Scientist: The target is a DNA-binding Xre family transcriptional regulator from Chitinophagaceae, or possibly one domain of it: MEEYPIELQHMGARIRAIRKHRGLKLLDLEDSTGIFDSEISRIERGLVKVEVQTVYRIAKALGVEIKDIFDYNGPLPTSEK

The starting binder is a nanobody, numbered sequentially along its chain: QVQLQESGGGLVQAGGSLRLSCAASGSSIENAVVGWYRQAPGKQREFVAISQNSVSNYAGSVKGRFTISRDNAKNTVYLQMNSLEPEDTAVYYCNVDEGDDDYWGQGTQVTVSA

Co-folded model of the target and the binder:
């Protein structure tokens, strides 16, 4: 039943958690990344293989470092500036 | 269309525990992204926890003390809150995200006294 490696599911869930923690909608990320909201949704669900460049673009749009996306056991990064 | 009803809030002493429940009706939450948020008086609503499939993420202020879970047979989301502090006092809201739509409950009050 699993379509892709568990690592993609963890990364996708972490991206969604950061986005929701910051109160952002998928369209907000589309506006800042140029990636269709439908493709961001598939990334968040762990349904697609993602290039590292794309993960960097998403991290920048979320206002986090790429390491924060992979820190699965860490608290969600704050959005304070 | 999903309807959500939170329960389990109340008054508790610091250091105590509560378990919040969020009963969903109208649609199954099995494949949904579920979460908990809270709003303290005079503050903005803040994120607490989210669960997607078997993956959970928590705000730093609650990580290690709170656990989000679900029971698909009862179509219910839970938040187990341990080691409660007065700063956890807030109205807690259940959230279900089914892609295009966000659904929210009416909230349940949690009050933690010193």
């Amino acid at each position: 039943m699993e379509e892709y490696p568990i690592e993609l599911q963890h990364m996708g869930a972490r991206i969604r958690a950061i986005r929701k923690h910051r109160g952002l909608k998928l369209l907000d990320l589309e506006d800042s990344t140029g990636i269709f909201d439908s493709e961001i949704s598939r990334i968040e669900r762990g349904l697609v293989k993602v290039e590292v460049q794309t993960v960097y673009r998403i991290a920048k749009a979320l206002g986090v470092e790429i390491k924060d996306i992979f820190d699965y056991n860490g608290p969600l990064p704050t959005s304070e500036k | 269309q999903v309807q959500l009803q939170e329960s389990g809030g109340g008054l508790v002493q610091a250091g105590g525990s509560l378990r919040l429940s969020c009963a969903a009706s109208g649609s199954s939450i099995e494949n949904a992204v579920v979460g908990w948020y809270r709003q303290a008086p005079g503050k903005q609503r803040e994120f607490v926890a989210i669960s997607q499939n078997s993956v959970s993420n928590y705000a730093g202020s609650v990580k290690g003390r709170f656990t989000i879970s679900r029971d698909n047979a009862k179509n219910t989301v839970y938040l187990q809150m341990n080691s409660l502090e007065p700063e956890d006092t807030a109205v807690y809201y259940c959230n279900v995200d089914e892609g295009d739509d966000d659904y929210w409950g009416q909230g349940t009050q949690v009050t933690v006294s010193a």

How does it sit?

Colleague: Every structure and outcome here is computed by a structure prediction model, not measured. The binder's CDR2 lies along a target helix, with I50 against A17 and K20, and V55 against H10 and A13. Its Q52 and N57 hydrogen-bond to target R16 and R14, respectively. In CDR3, D97 and D102 form salt bridges with target K20.

Scientist: What do the binder edits N53G and V55L do?

Colleague: Predicted binding is stronger, and this mutant becomes the parent sequence. L55 keeps valine's contacts and also reaches target R14 and Y72, although binder Y58 loses a backbone hydrogen bond to target L76. Position 53 makes no lasting contact either way. Leucine's reach plausibly helps, but glycine may contribute.

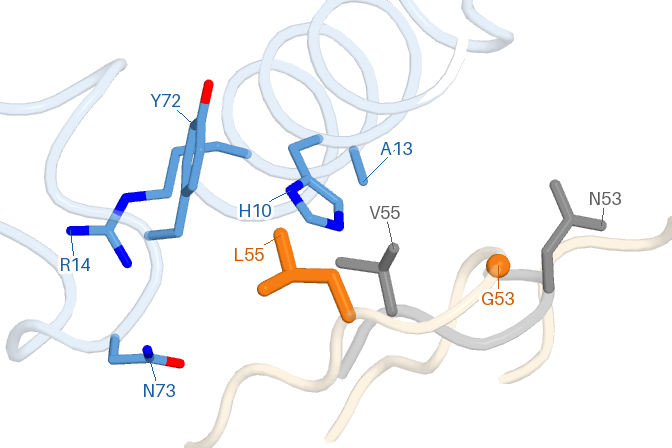
V55L and N53G near target H10, A13, R14 and Y72, with old side chains gray, new ones orange and target residues blue. Each close-up shows one of several predicted models, with close polar atoms joined by dashes; the text follows the consensus of the predictions, so the two can differ.

Scientist: And N57S with D97Q and G99S?

Colleague: Predicted affinity decreases sharply, and no reliable pose emerges. In the parent sequence, N57 bonds to target R14 and rests against A17 and L76, while D97 pairs with target R16 and K20. G99 has no steady partner. The edits' effects can't be separated.

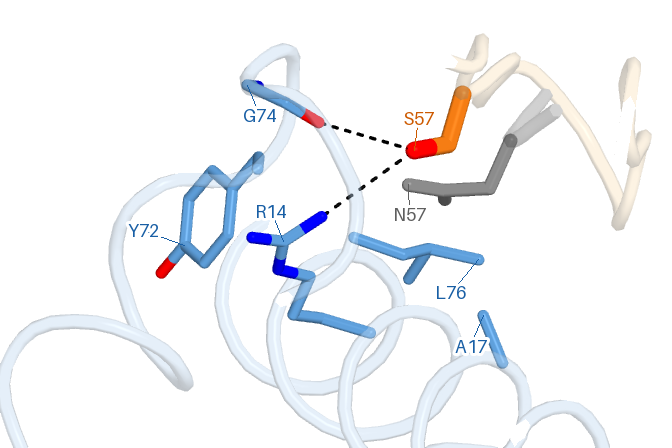
N57S near target R14, A17 and L76.

Scientist: What about N31I and N57D?

Colleague: The mutant is predicted to bind far more weakly, with its placement uncertain. N31 has no regular target contact, so suspicion falls on N57D, which keeps asparagine's shape but replaces its neutral amide with a charge.

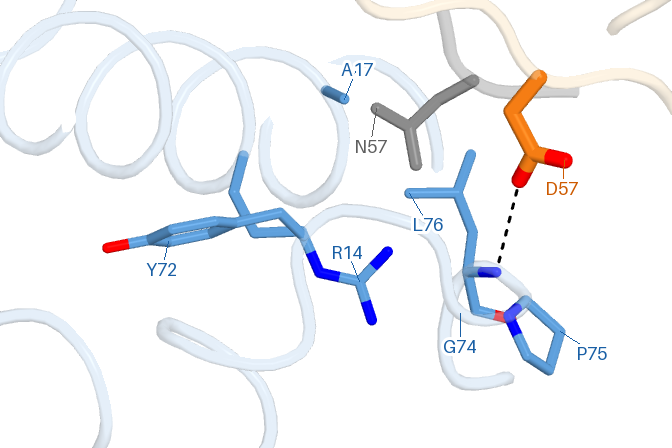
N57D beside target R14, A17 and L76.

Scientist: S54E together with D97Q?

Colleague: They are predicted to destabilize the complex greatly. S54 normally hydrogen-bonds to target H10, and D97 has its salt bridges. Without a dependable pose, it is unclear which change matters.

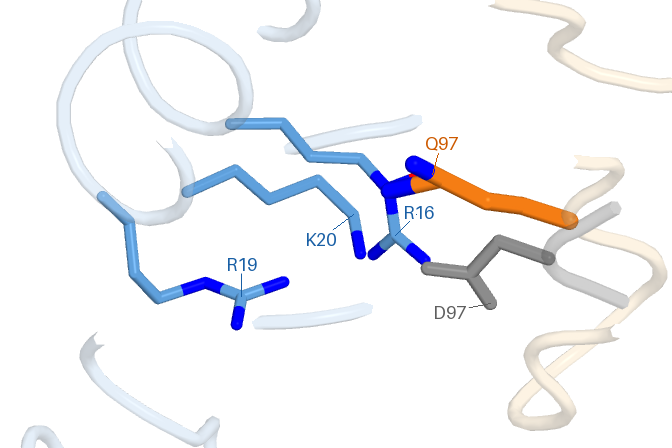
D97Q near target R16, R19 and K20.

Scientist: How do L55I, N57R and N95Y fare?

Colleague: Predicted binding is much weaker, with no settled arrangement. N95 only grazes target K20 in the parent sequence. Arginine at 57 would bring positive charge near target R14, a possible but untested cause.

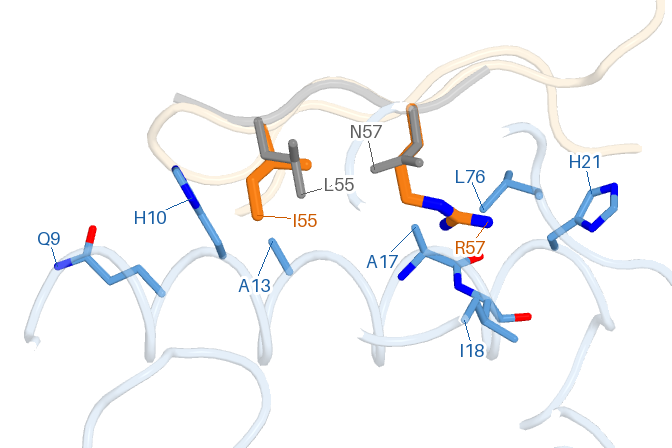
L55I and N57R overlaid on the parent's pose, near target H10, A13, A17 and L76.

Scientist: What does N57G do alone?

Colleague: Predicted affinity decreases steeply, and the binder can't be placed reliably. Glycine has no side chain to bond with target R14 or touch A17 and L76, suggesting that asparagine anchors this region.

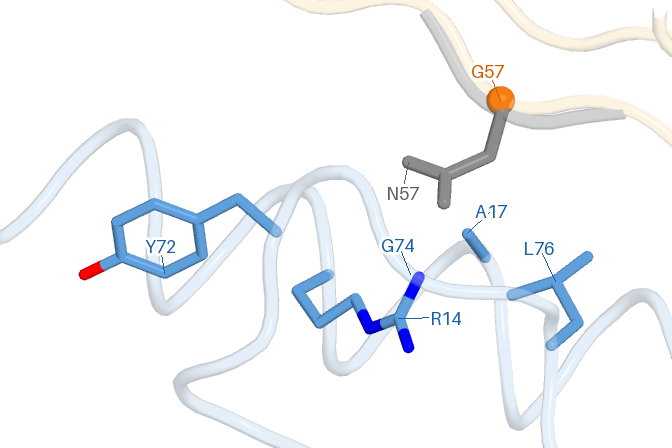
N57G overlaid on the parent's pose, near target R14, A17 and L76.

Scientist: And L55I alone?

Colleague: This mutant is predicted to bind more weakly. Isoleucine keeps target H10 and A13 and picks up Q9, but gives up R14 and Y72. Like valine, it branches close to the backbone, which may suit this patch less well.

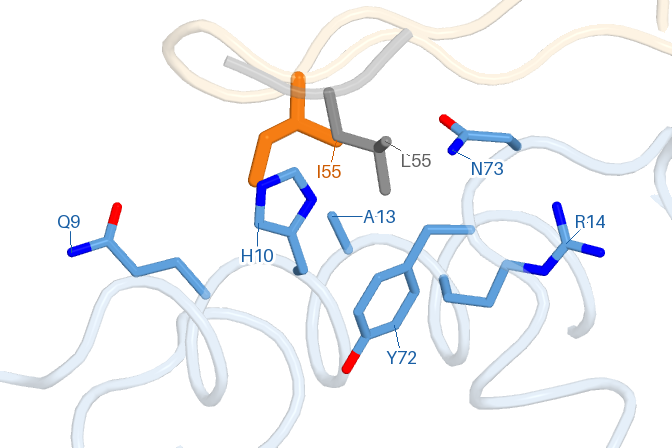
L55I among target Q9, H10, A13, R14 and Y72.

Scientist: What of N31I with N57V?

Colleague: Predicted binding is far weaker, and the pose is unresolved. Valine's side chain can't reproduce the hydrogen bond to target R14, though N31I could also play a part.

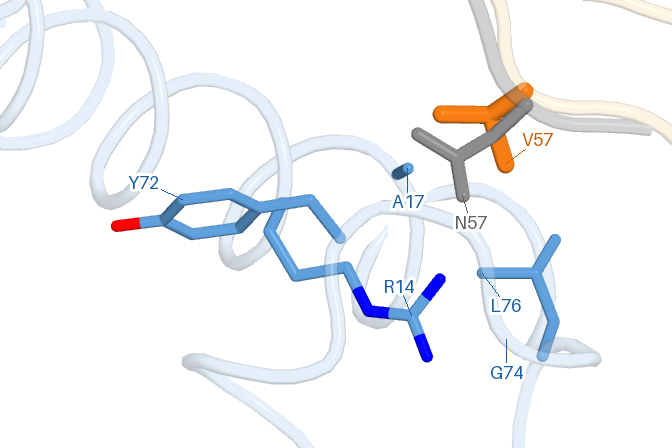
N57V superimposed on the parent's pose, beside target R14, A17 and L76.

Scientist: Suppose the edits are L55N, D97N and G99R.

Colleague: Together they are predicted to destabilize the complex severely, leaving no trustworthy pose. L55N makes a hydrophobic contact polar, while the others make CDR3 more positive near target R16 and K20. Any of them might contribute.

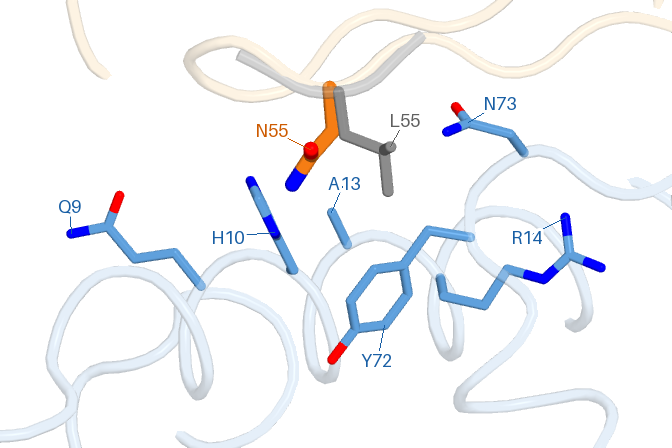
L55N overlaid on the parent's pose, near target H10, A13, R14 and Y72.

Scientist: N57I by itself?

Colleague: Predicted affinity decreases greatly, with no clear binding position. Isoleucine could in principle nestle against target A17 and L76, but hydrophobicity apparently doesn't make up for asparagine's bond to R14.

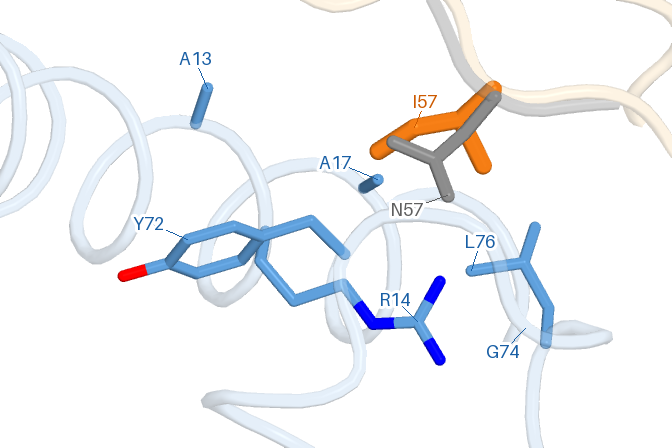
N57I laid onto the parent's pose, beside target R14, A17 and L76.

Scientist: How about L55W and G99D?

Colleague: The mutant is predicted to bind much more weakly. W55 trades target Y72 for A17, and D99 gains a hydrogen bond to target S41 and a salt bridge with R45. However, binder F47 loses target K20 and H21, and binder I50 loses K20. The new contacts may come at the cost of shifting the binder on the helix.

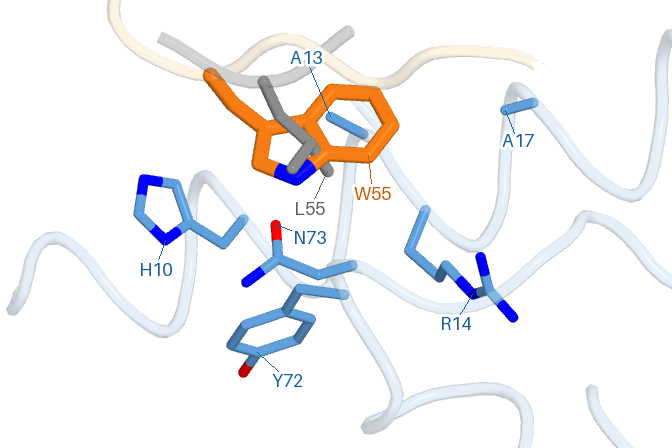
L55W among target H10, A13, R14, A17 and Y72.

Scientist: What happens with N57M?

Colleague: Predicted binding is far weaker, and no convincing pose appears. Methionine is flexible, but lacks the amide that engages target R14, which may explain it.

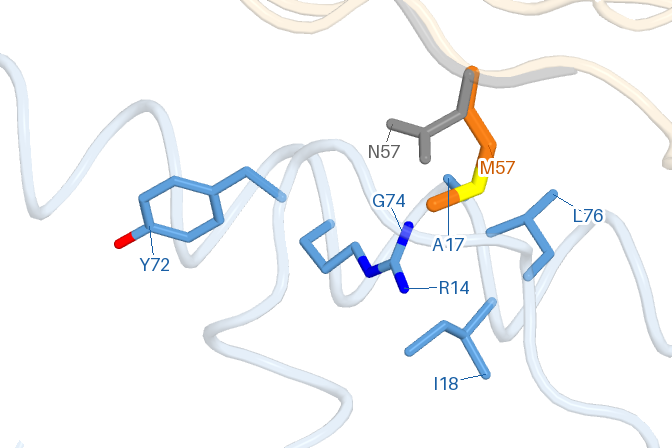
N57M overlaid on the parent's pose, near target R14, A17 and L76.

Scientist: And N57F with D97E?

Colleague: Predicted affinity decreases, though less drastically. E97 preserves the salt bridges to target R16 and K20. F57 loses the hydrogen bond but lies against target A13, R14, A17, Y72 and L76, while binder L55 loses A13, R14 and Y72. The ring seems to compensate partly, at its neighbor's expense.

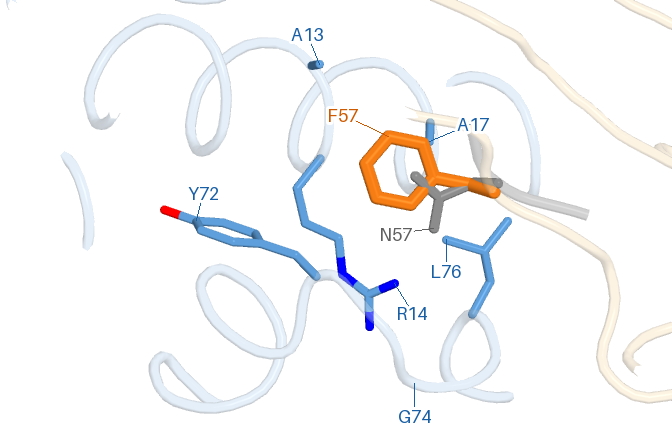
N57F among target A13, R14, A17, Y72 and L76.

Scientist: N57S paired with Y58T?

Colleague: That pair is predicted to destabilize the complex greatly, leaving its geometry uncertain. Y58 only brushes target L76 in the parent sequence. Serine can hydrogen-bond, but may be too short to stand in for N57.

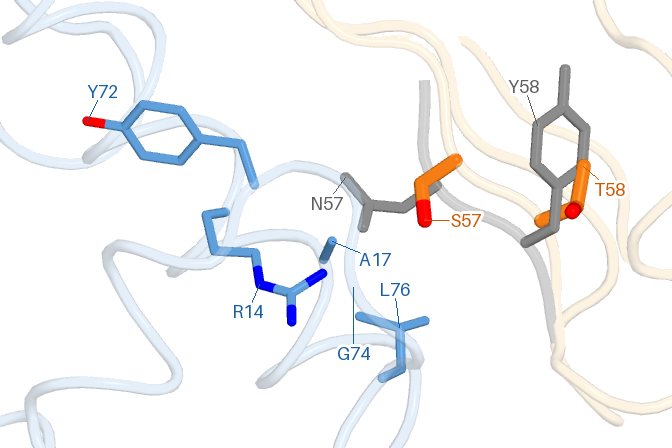
N57S and Y58T laid onto the parent's pose, near target R14, A17 and L76.

Scientist: What do S54V, D97E and G99N give?

Colleague: The mutant is predicted to bind more tightly and becomes the parent sequence. V54 rests against target H10 in place of serine's hydrogen bond, E97 keeps the salt bridges, and N99 skims target R45. The unedited binder D100 gains a hydrogen bond to target S41. No single edit can take the credit.

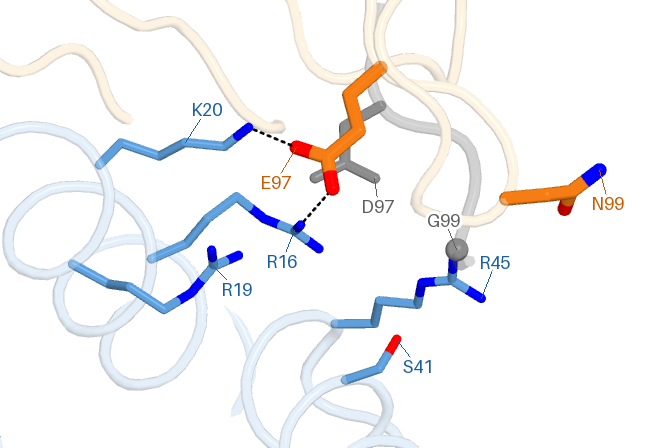
D97E and G99N near target R16, K20, S41 and R45.

Scientist: Then E97I?

Colleague: Predicted affinity increases, so the parent sequence takes this edit too. I97 gives up the salt bridges with target R16 and K20 and leans on K20 instead, while binder V54 loses target H10. Lysine's hydrocarbon stem can suit a nonpolar partner, though the contacts don't fully explain the gain. Here, position 97 evidently needs no charge.

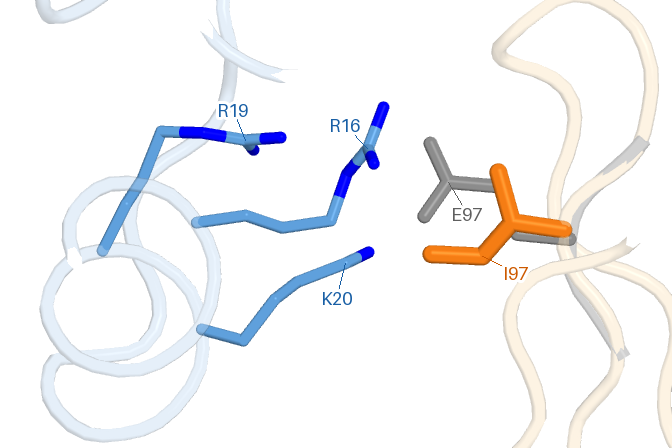
E97I beside target R16, R19 and K20.

Scientist: What about N57V and A59H?

Colleague: Predicted binding is much weaker, without a credible pose. A59 only lightly meets target H21 and L76. Histidine might crowd them, but losing N57 would fit the earlier mutants.

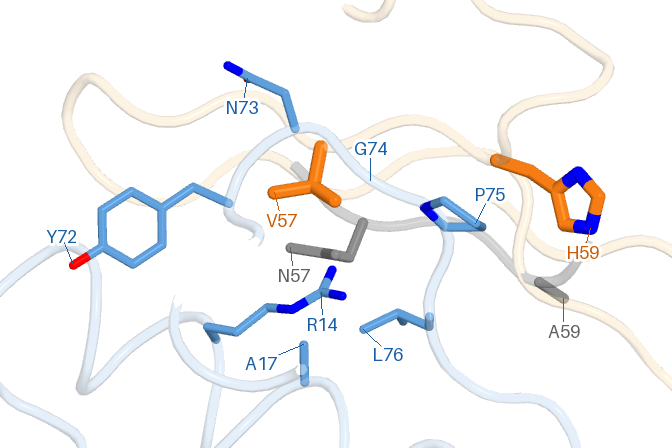
N57V and A59H near target R14, A17, P75 and L76.

Scientist: And I50Y?

Colleague: It is predicted to destabilize the complex severely, and the binder's position becomes uncertain. I50 fits against target R16, A17 and K20, where a larger tyrosine probably lacks room.

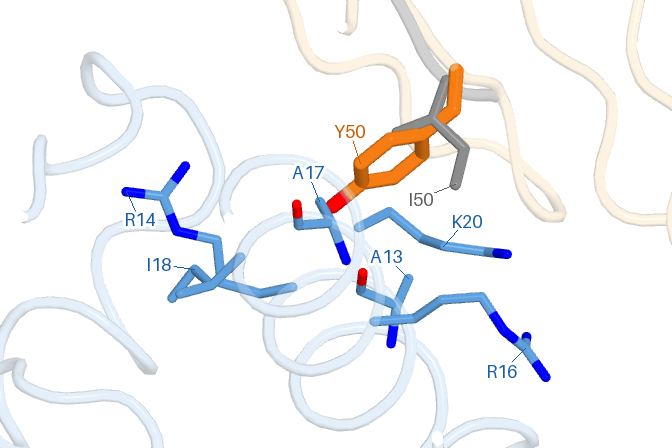
I50Y overlaid on the parent's pose, against target R16, A17 and K20.

Scientist: Which design is best overall?

Colleague: The one carrying N53G, S54V, V55L, D97I and G99N, which has a confidently modelled interface and is predicted to bind far more tightly than the start: QVQLQESGGGLVQAGGSLRLSCAASGSSIENAVVGWYRQAPGKQREFVAISQGVLSNYAGSVKGRFTISRDNAKNTVYLQMNSLEPEDTAVYYCNVIENDDDYWGQGTQVTVSA

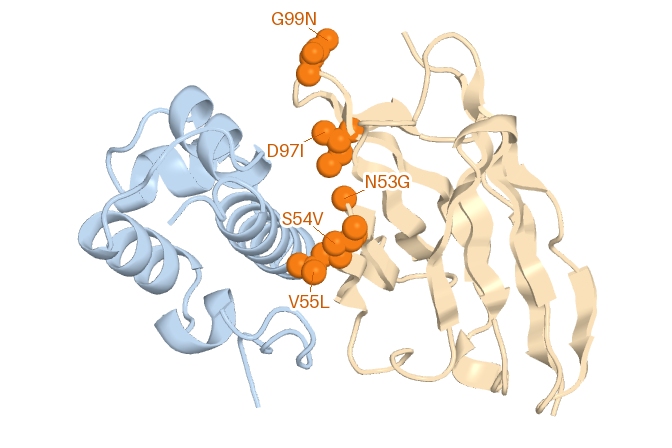
The whole final complex, with the target pale blue, the binder pale orange and side chains that differ from the start as orange spheres.

Scientist: So what does this target want from a binder?

Colleague: The predictions favor a close CDR2 fit along the helix: asparagine at 57 bonding to target R14, leucine at 55 reaching H10, A13 and Y72, and isoleucine at 50 against R16, A17 and K20. At binder position 97 they prefer isoleucine to glutamate, against target K20.

Other contacts look useful but are untested by edits. Binder D100 and D102 supply negative charge for target R16 and K20, respectively, while Q52 hydrogen-bonds to R16 and the E44 backbone. Binder V33 touches target R16, framework F47 covers target K20, H21 and L76, and framework K63 bonds to the target's N73 backbone.

The predictions argue against replacing N57, since every mutant that does so fares worse, and against tyrosine at 50 or isoleucine at 55. Tryptophan or asparagine at 55 also looks unpromising, though each appears only alongside other edits. Judge a new contact together with whatever its neighbors lose.